# Reading a minibinder interface against a RelE/StbE toxin

The target is an addiction module toxin of the RelE/StbE family from Methylacidiphilum, possibly just one domain of it, and the binder is a 94-residue miniprotein.

Target sequence: MQIDLESLFEKRIEDKKPFQIVFSYQSEQDLSQLSKPMQFQVMDGLGNLPQALSSADPESIGKAERDNRNIYRFRYKEFRIYFEKTDYGVLIHRILLKNTLADFLLRSNLVFSESSP

Starting binder: MSIKELRKEVREALEELLEKIDKFGGVKKWIGLIPAKGEDGEDEPELLAVKMYREKKNGKTRLVIDLYPEEPDEDFLEAALKELKKKLEEARSQ

A model of the two together, with the target as the first chain:
Amino acid sequence: MQIDLESLFEKRIEDKKPFQIVFSYQSEQDLSQLSKPMQFQVMDGLGNLPQALSSADPESIGKAERDNRNIYRFRYKEFRIYFEKTDYGVLIHRILLKNTLADFLLRSNLVFSESSP
Amino acid sequence: MSIKELRKEVREALEELLEKIDKFGGVKKWIGLIPAKGEDGEDEPELLAVKMYREKKNGKTRLVIDLYPEEPDEDFLEAALKELKKKLEEARSQ
């Protein structure tokens, strides 16, 4: 926003540790291809991700294991956000619309404990 | 104005402004607010303070968002709303 907001923000976050969301190249491309309203919906969902992970709500967070790695799926409205946990937060791999070909192929190559599409 | 009404006003102003501009493409660094989860049937939006930037991670430049889970206080929201309304007036004047 503006420099005045920046000053207030810096004072507010002094000594705070953020939940950090890092985008892969592909997930940044996924995000950039969405309409602006959909981008805001995704951002709204990402704002809820720390709470969803903390509560481990099975209706919103699915987990699959592959090659000693845990791949998670966050279900938010029409979006399916695939990510890994990190020491600082998450690394987002994909941001897909539910029941698209890309979502189906990714889901079919992983076995999630919650199988709802 | 109650803090509930202030949050609603900030969210509405932010959504209107961002519909008129392309803020997320090519961002080098941005500090601001994003909408947070609203409850079903709630008319009170929640906002989170965020910092969006690009940073080199393992030799690759990555888009990064830092989320700060504590909700902004009333002073921050008032400053943000004033700034957003000013930006909206500038955008509408043309």

The binder's third strand pairs with a target strand, binder Leu63, Ile65 and Leu67 making backbone hydrogen bonds to target Phe23, Ile21 and Phe19. On one side, the binder's sheet and second helix cover target Leu5, Leu8, Phe9 and Ile13. On the other, its first helix, first strand and the following loop meet the target helix carrying Phe40, Met43 and Asp44.

All structures and binding changes here come from computation, not experiment. Each mutant is built on and compared with the incumbent, the best design so far.

## I31V

I31V leaves computed binding about the same, so the starting design stays. In this binder loop, isoleucine rests against target Glu6 and Phe9, and valine against Leu5 and Phe9. Either branched side chain seems adequate to cover the ring.

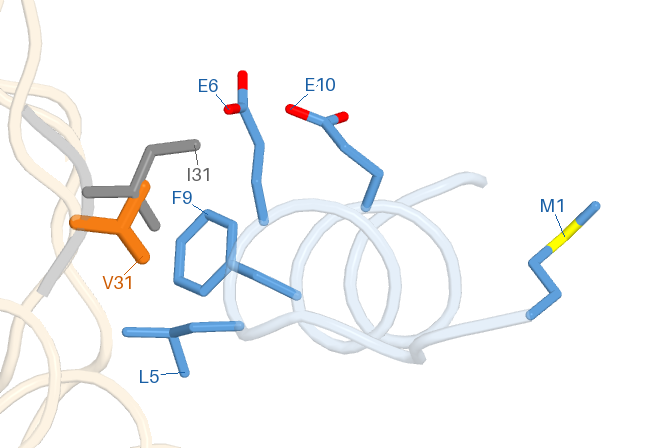
I31V near target Leu5, Glu6 and Phe9, with the old side chain gray, the new one orange and target residues blue. Here and below, any dashes link polar atoms that lie close in one sampled model; the text counts only contacts that most of the models share.

## A49L

A49L is predicted to boost binding and becomes the incumbent. From the binder's second strand, alanine reaches only target Phe9, while leucine extends to Arg12 and Ile13 too. Binder Lys51 and Tyr68 lose contact with Phe9, but the larger side chain probably more than compensates by burying more of this mostly nonpolar helix face.

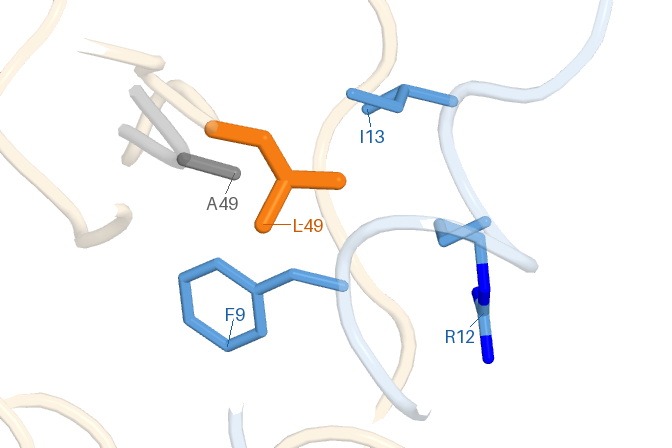
A49L beside target Phe9, Arg12 and Ile13.

## E83F

Predicted affinity hardly moves with E83F, which is not kept. Glutamate on the binder's second helix touches target Asp4 and Leu5, and phenylalanine only Leu5. The ring apparently finds little extra surface to bury.

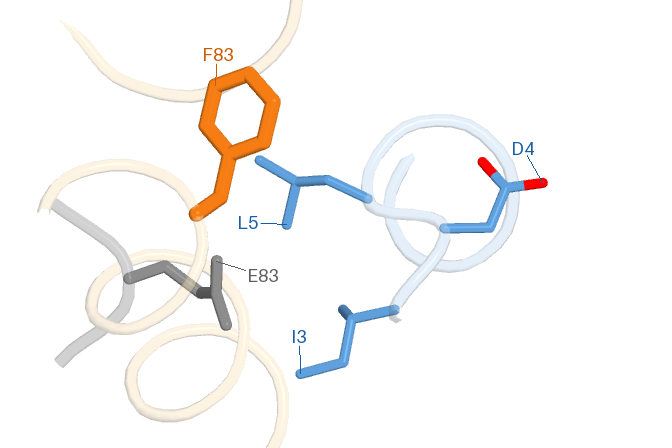
E83F with target Ile3, Asp4 and Leu5.

## L18W/V50A

The L18W/V50A mutant is expected to be a stronger binder, and both substitutions carry forward. Leu18, on the binder's first helix, contacts target Phe40 and has a backbone hydrogen bond with Lys36. Tryptophan spreads across target Lys36, Gln39, Phe40 and Met43 and hydrogen-bonds to Gln39, as suits a broad ring with a polar NH.

Binder position 50, on the second strand, only grazes target Phe9 before and after. Tryptophan is thus the likelier contributor, though neither substitution is tested alone.

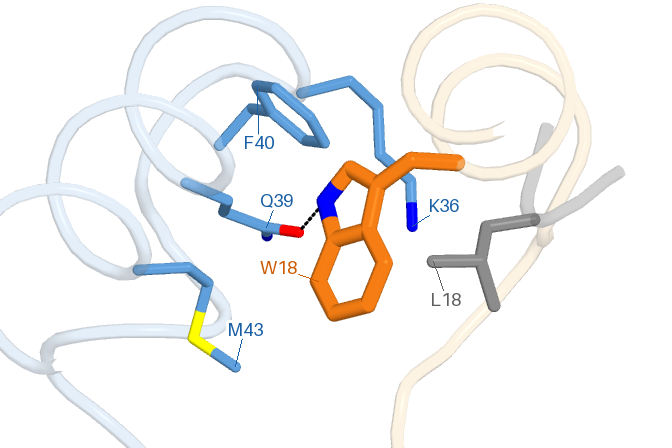
L18W against target Lys36, Gln39, Phe40 and Met43.

## K51N/Y68V/A80I

Computed binding goes down with K51N/Y68V/A80I. Tyr68, on the binder's third strand, spans target Phe9, Ile13, Lys16, Lys17 and Pro18, whereas valine retains only Phe9 and Ile13. Binder Asn51 still meets target Phe9, and position 80 remains marginal to target Leu5. Losing the tyrosine's reach into the target loop is a plausible cause, though not an isolated one.

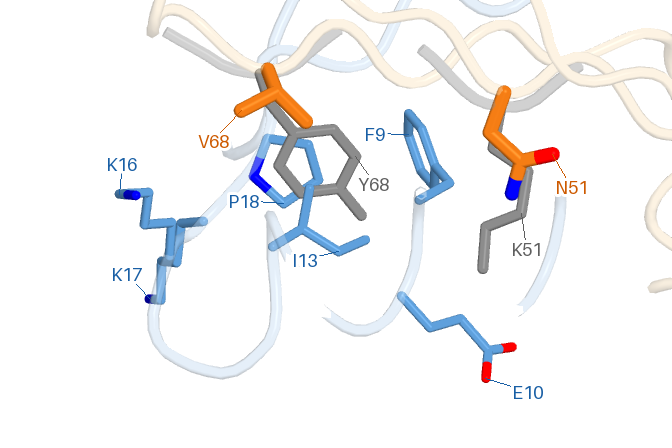
Y68V and K51N near target Phe9, Ile13, Lys16 and Pro18.

## Y53E/D75L

Y53E/D75L is expected to hurt badly. In the incumbent, binder Tyr53 hydrogen-bonds from the second strand to target Gln20, and binder Asp75 sits at the fringe of target Arg12. The mutant cannot be placed reliably on the target, so there are no new contacts to explain the drop. Replacing a sheet aromatic with a charge, or removing an acid near arginine, could each matter.

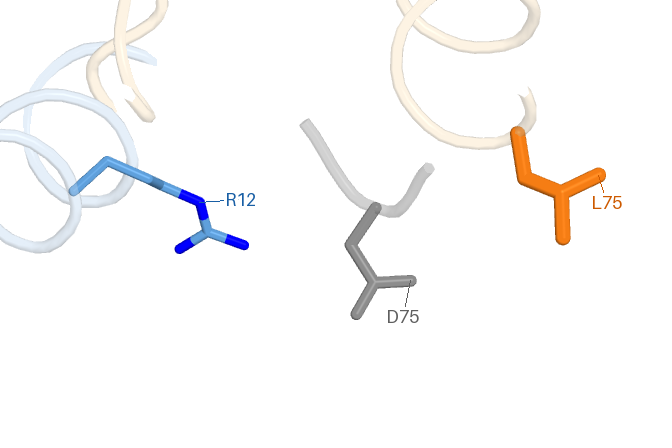
D75L near target Arg12, with the mutant laid onto the incumbent's pose.

## L48K/F76L

With L48K/F76L, predicted affinity is essentially unchanged, and the incumbent stays. On the binder's second strand, lysine has a looser contact with target Gly47 than leucine does. On its second helix, Leu76 still covers target Leu5, Leu8 and Phe9 but gives up Arg12, suggesting that this patch accepts an aliphatic side chain too.

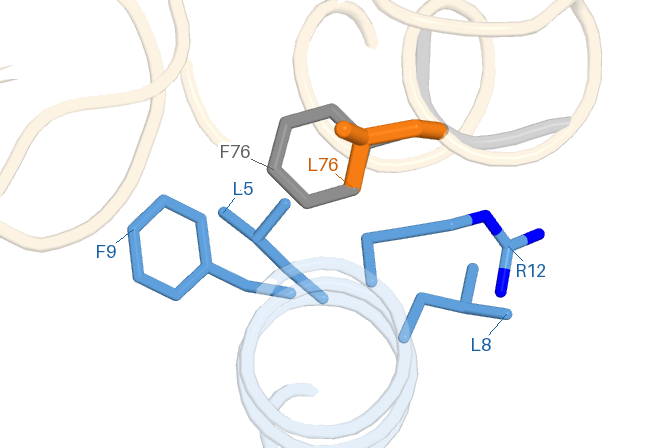
F76L among target Leu5, Leu8, Phe9 and Arg12.

## K23P/K37P/K86E

K23P/K37P/K86E is expected neither to help nor to hurt. In the binder's loops, Pro37 settles against target Asp44 and Asn48, which lysine only skims, and position 23 stays peripheral to target Lys36. Binder position 86 loses a faint contact with target Gln2. These lysine side chains seem to contribute little.

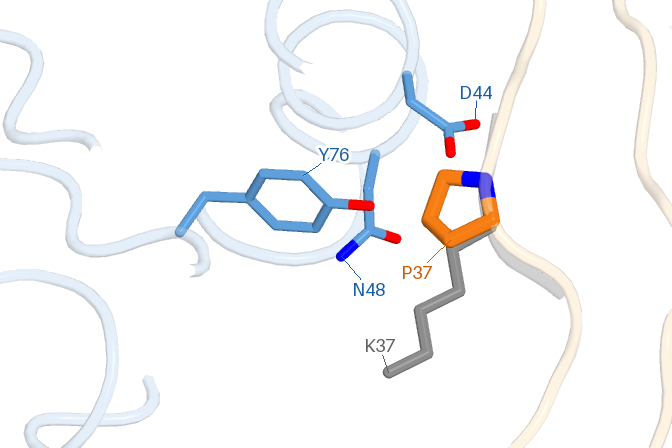
K37P near target Asp44, Asn48 and Tyr76.

## D66F

Computed binding holds level with D66F. The binder's third-strand aspartate touches target Pro18 and hydrogen-bonds to Gln20, while phenylalanine lies against both. Binder Tyr53 also loses its bond to Gln20. New packing may offset the polar losses, or those bonds may be worth little in competition with water.

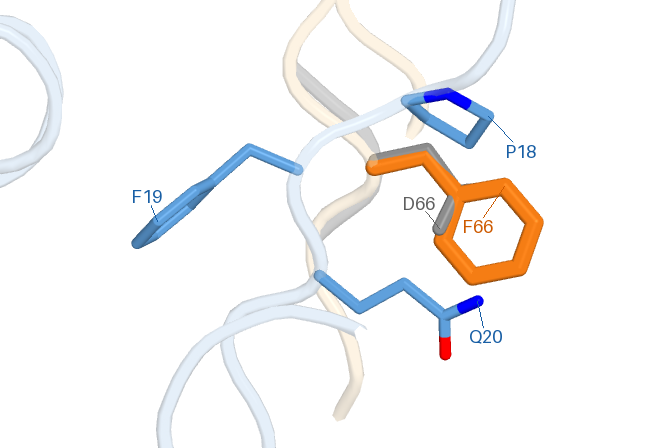
D66F beside target Pro18, Phe19 and Gln20.

## K23I/L48K/D75E

Predicted affinity increases with K23I/L48K/D75E, the new incumbent. Glu75, on the binder's second helix, is a methylene longer than aspartate and turns a marginal contact with target Arg12 into a salt bridge. Binder Lys48 keeps leucine's contact with target Gly47 and adds hydrogen bonds to its backbone and to Gln51. Binder Ile23 only brushes target Gln39, while binder Trp18 loses its contacts with target Lys36 and Gln39.

The new polar pairings plausibly explain the gain. However, L48K alongside F76L gives neither these bonds nor an improvement, so lysine cannot take the credit alone.

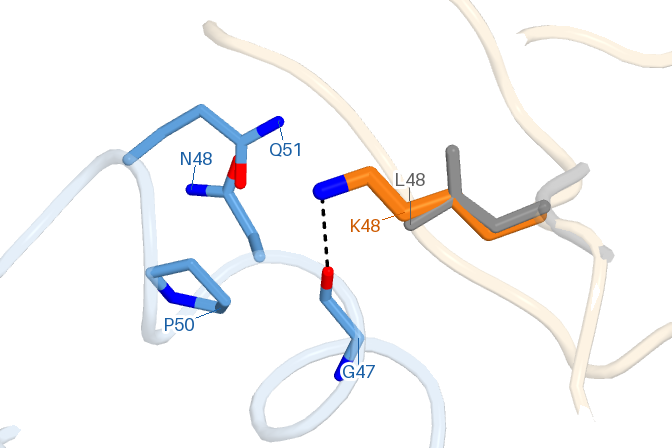
L48K with target Gly47, Asn48, Pro50 and Gln51.

## E15K/A36I

E15K/A36I is predicted to diminish binding. Position 15 on the binder's first helix still touches target Phe40 despite the charge reversal. In the binder loop, Ile36 keeps target Gly47 and adds Asn48, but lacks alanine's backbone hydrogen bond to Asp44. A bulkier residue may keep this loop from seating closely.

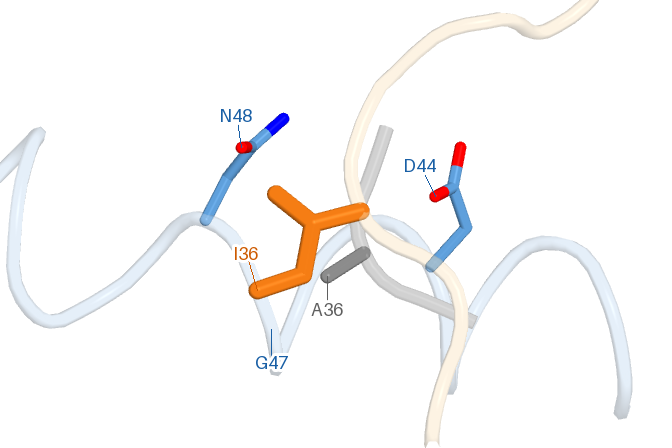
A36I near target Asp44, Gly47 and Asn48.

## E15D/I34P/V64F

The E15D/I34P/V64F mutant is expected to be a weaker binder. The binder's shorter Asp15 no longer reaches target Phe40, and Pro34 loses isoleucine's light contact with target Met43 and Gly47. The salt bridge from binder Arg11 to target Asp44 also goes. Binder Phe64 keeps target Val22 and adds Gln20, apparently without compensating. Proline, lacking a backbone NH, may also disturb the binder's first strand.

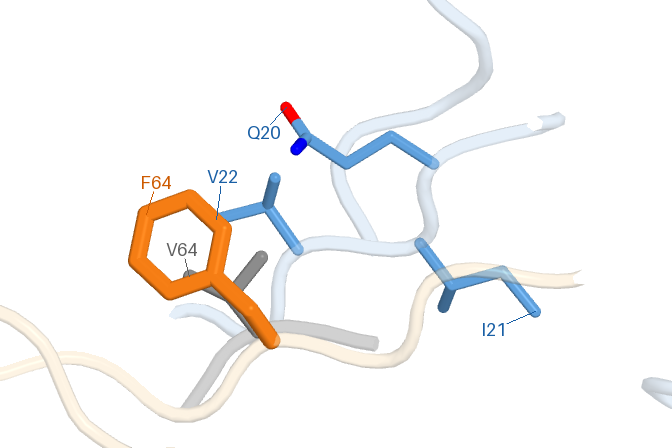
V64F over target Gln20, Ile21 and Val22.

## A50L/F76R

Computed binding goes down sharply with A50L/F76R. Binder Phe76 nestles among target Leu5, Leu8, Phe9 and Arg12, whereas arginine manages only contact with Phe9 and a hydrogen bond to the Leu8 backbone. A positive charge probably fits poorly on a greasy patch beside another arginine. Binder position 50 trades a glancing contact with target Phe9 for one with Met43, and its added bulk could contribute too.

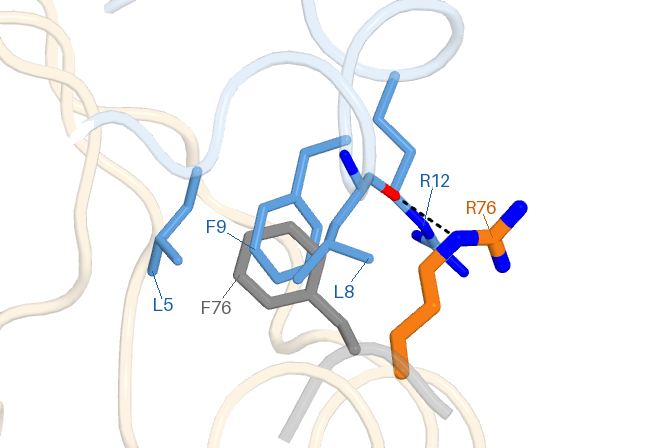
F76R among target Leu5, Leu8, Phe9 and Arg12.

## A36H/K51M

A36H/K51M is expected to hurt. Binder Met51 touches target Phe9, as lysine does. Binder His36, however, loses alanine's backbone bond to target Asp44 and its contact with Gly47. Together with the mutant containing A36I, this suggests limited room at position 36.

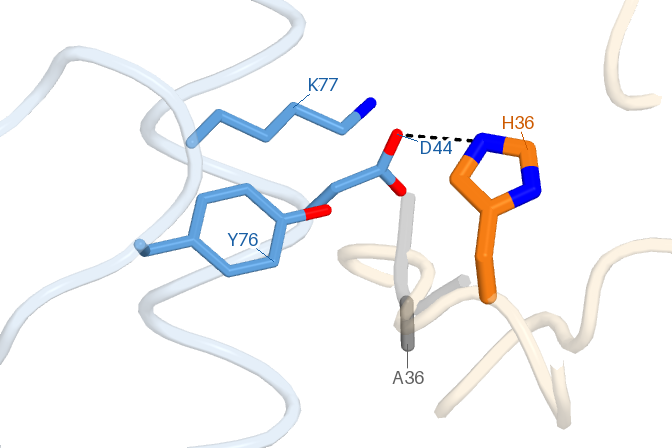
A36H near target Asp44, Tyr76 and Lys77, with the old binder laid onto the new pose.

## L63I/D66E/E78K

L63I/D66E/E78K makes no appreciable difference to computed binding and is not kept. Binder Ile63 preserves the strand pairing with target Phe23 and the contact with Glu28. Binder Glu66 stays on target Pro18 but drops the bond to Gln20, and position 78 has no consistent contact either way. Main-chain pairing seems to tolerate a conservative swap.

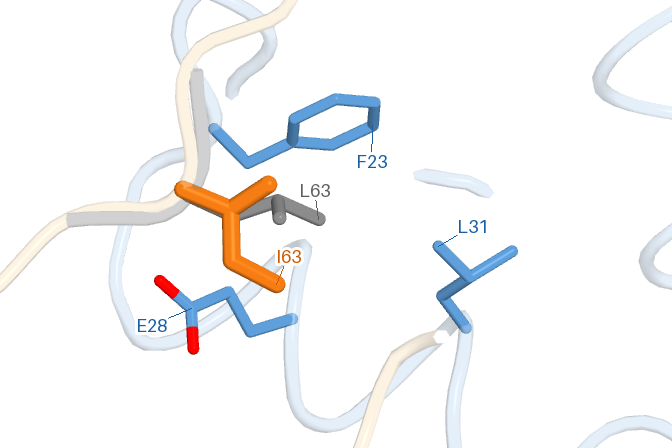
L63I beside target Phe23, Glu28 and Leu31.

## P35I/E75Q

Predicted affinity decreases with P35I/E75Q. Pro35, on the binder's first strand, fits against target Phe40, Met43 and Asp44, while isoleucine meets only Phe40. Binder Gln75 replaces the salt bridge to target Arg12 with a hydrogen bond. Poorer fit, lost charge pairing or both could be responsible.

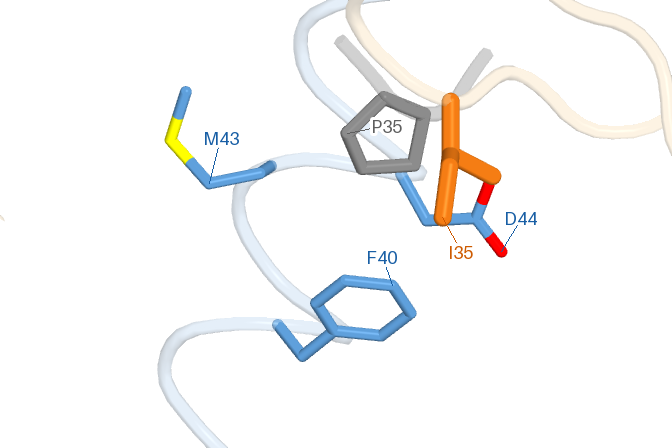
P35I against target Phe40, Met43 and Asp44.

## P35W/A50I

P35W/A50I is predicted to diminish binding. Despite its size, binder Trp35 retains only target Asp44 among proline's partners, and binder Ala36 and Lys37 lose backbone bonds to that aspartate. Binder Ile50, like alanine, hardly reaches target Phe9. The large ring may displace the loop, although crowding at position 50 is also possible.

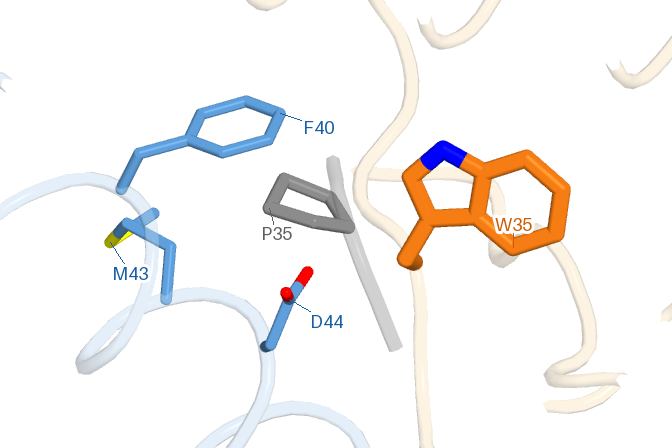
P35W with target Phe40, Met43 and Asp44.

## V64R

V64R leaves predicted affinity about where it is. On the binder's third strand, arginine keeps valine's contact with target Val22 and hydrogen-bonds to Gln20, while binder Tyr53 and Asp66 lose their bonds to that glutamine. This looks like an even exchange of partners.

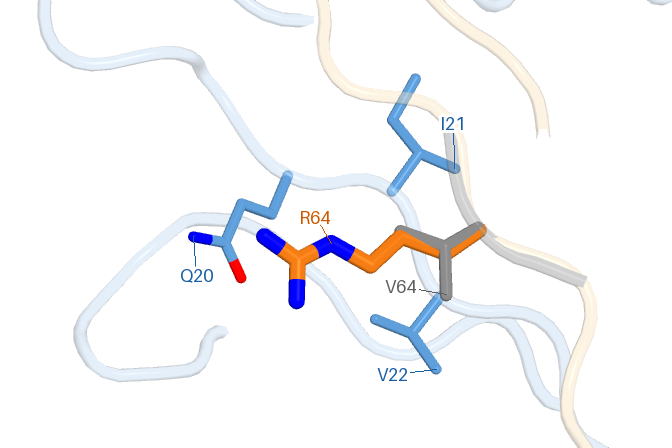
V64R over target Gln20, Ile21 and Val22.

## I34V/P35G/A36G

I34V/P35G/A36G is expected to give a weaker binder. Binder Val34 makes firmer contact with target Met43, but the glycines only skim the target helix. Proline's packing disappears, as do backbone bonds from binder positions 36 and 37 to target Asp44. Adjacent glycines probably offer too little surface and too much flexibility.

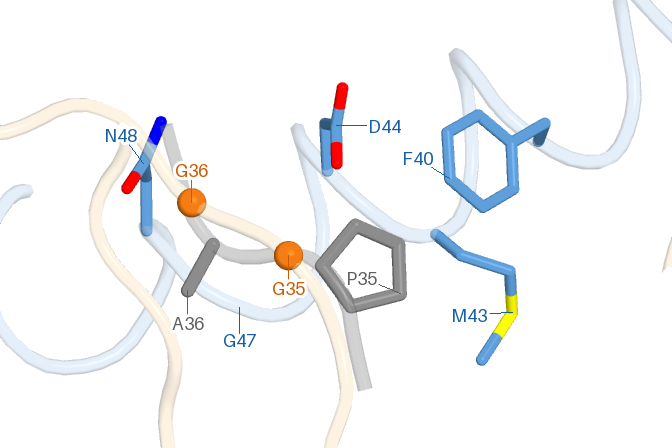
P35G and A36G near target Phe40, Met43, Asp44, Gly47 and Asn48.

## What this target wants from a binder

The best design is the K23I/L48K/D75E mutant, which also carries A49L and L18W/V50A. It is predicted to bind far better than the start, with a confidently modelled interface.

Final binder: MSIKELRKEVREALEELWEKIDIFGGVKKWIGLIPAKGEDGEDEPELKLAKMYREKKNGKTRLVIDLYPEEPDEEFLEAALKELKKKLEEARSQ

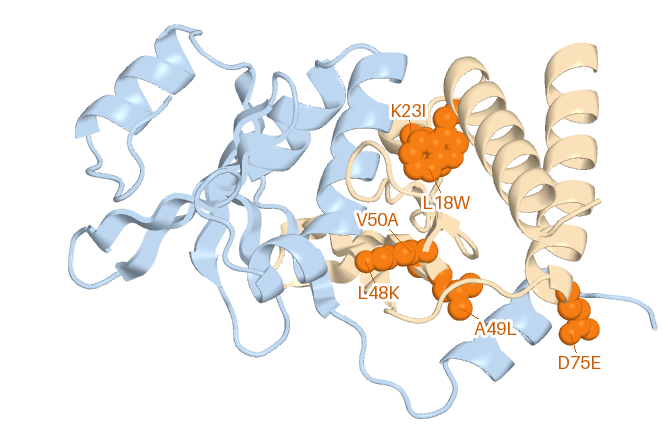
The final complex, with the target pale blue, the binder pale orange and side chains that differ from the start as orange spheres.

The predictions favor a paired strand at binder positions 63 to 67, with nonpolar coverage on both flanks. Over the target's Phe9 helix, that means leucine at binder position 49, a far-reaching aromatic such as Tyr68, and phenylalanine or perhaps leucine at 76. Over the target's Phe40 helix, they favor binder Trp18, introduced together with Ala50, and a compact Pro35 and Ala36 that appear to hold the backbone against target Asp44.

At the rim, the favored combination has binder Glu75 reaching target Arg12 and binder Lys48 bonding to target Gly47 and Gln51. Binder positions 31, 64, 66 and 83 tolerate the substitutions tried without predicted benefit.

The predictions disfavor arginine at binder position 76, valine at 68, proline at 34, added bulk at 50, and either bulk or glycine at 35 and 36. They also strongly disfavor Y53E/D75L. All of these warnings come from mutants with several substitutions, so blame on any single position remains an inference.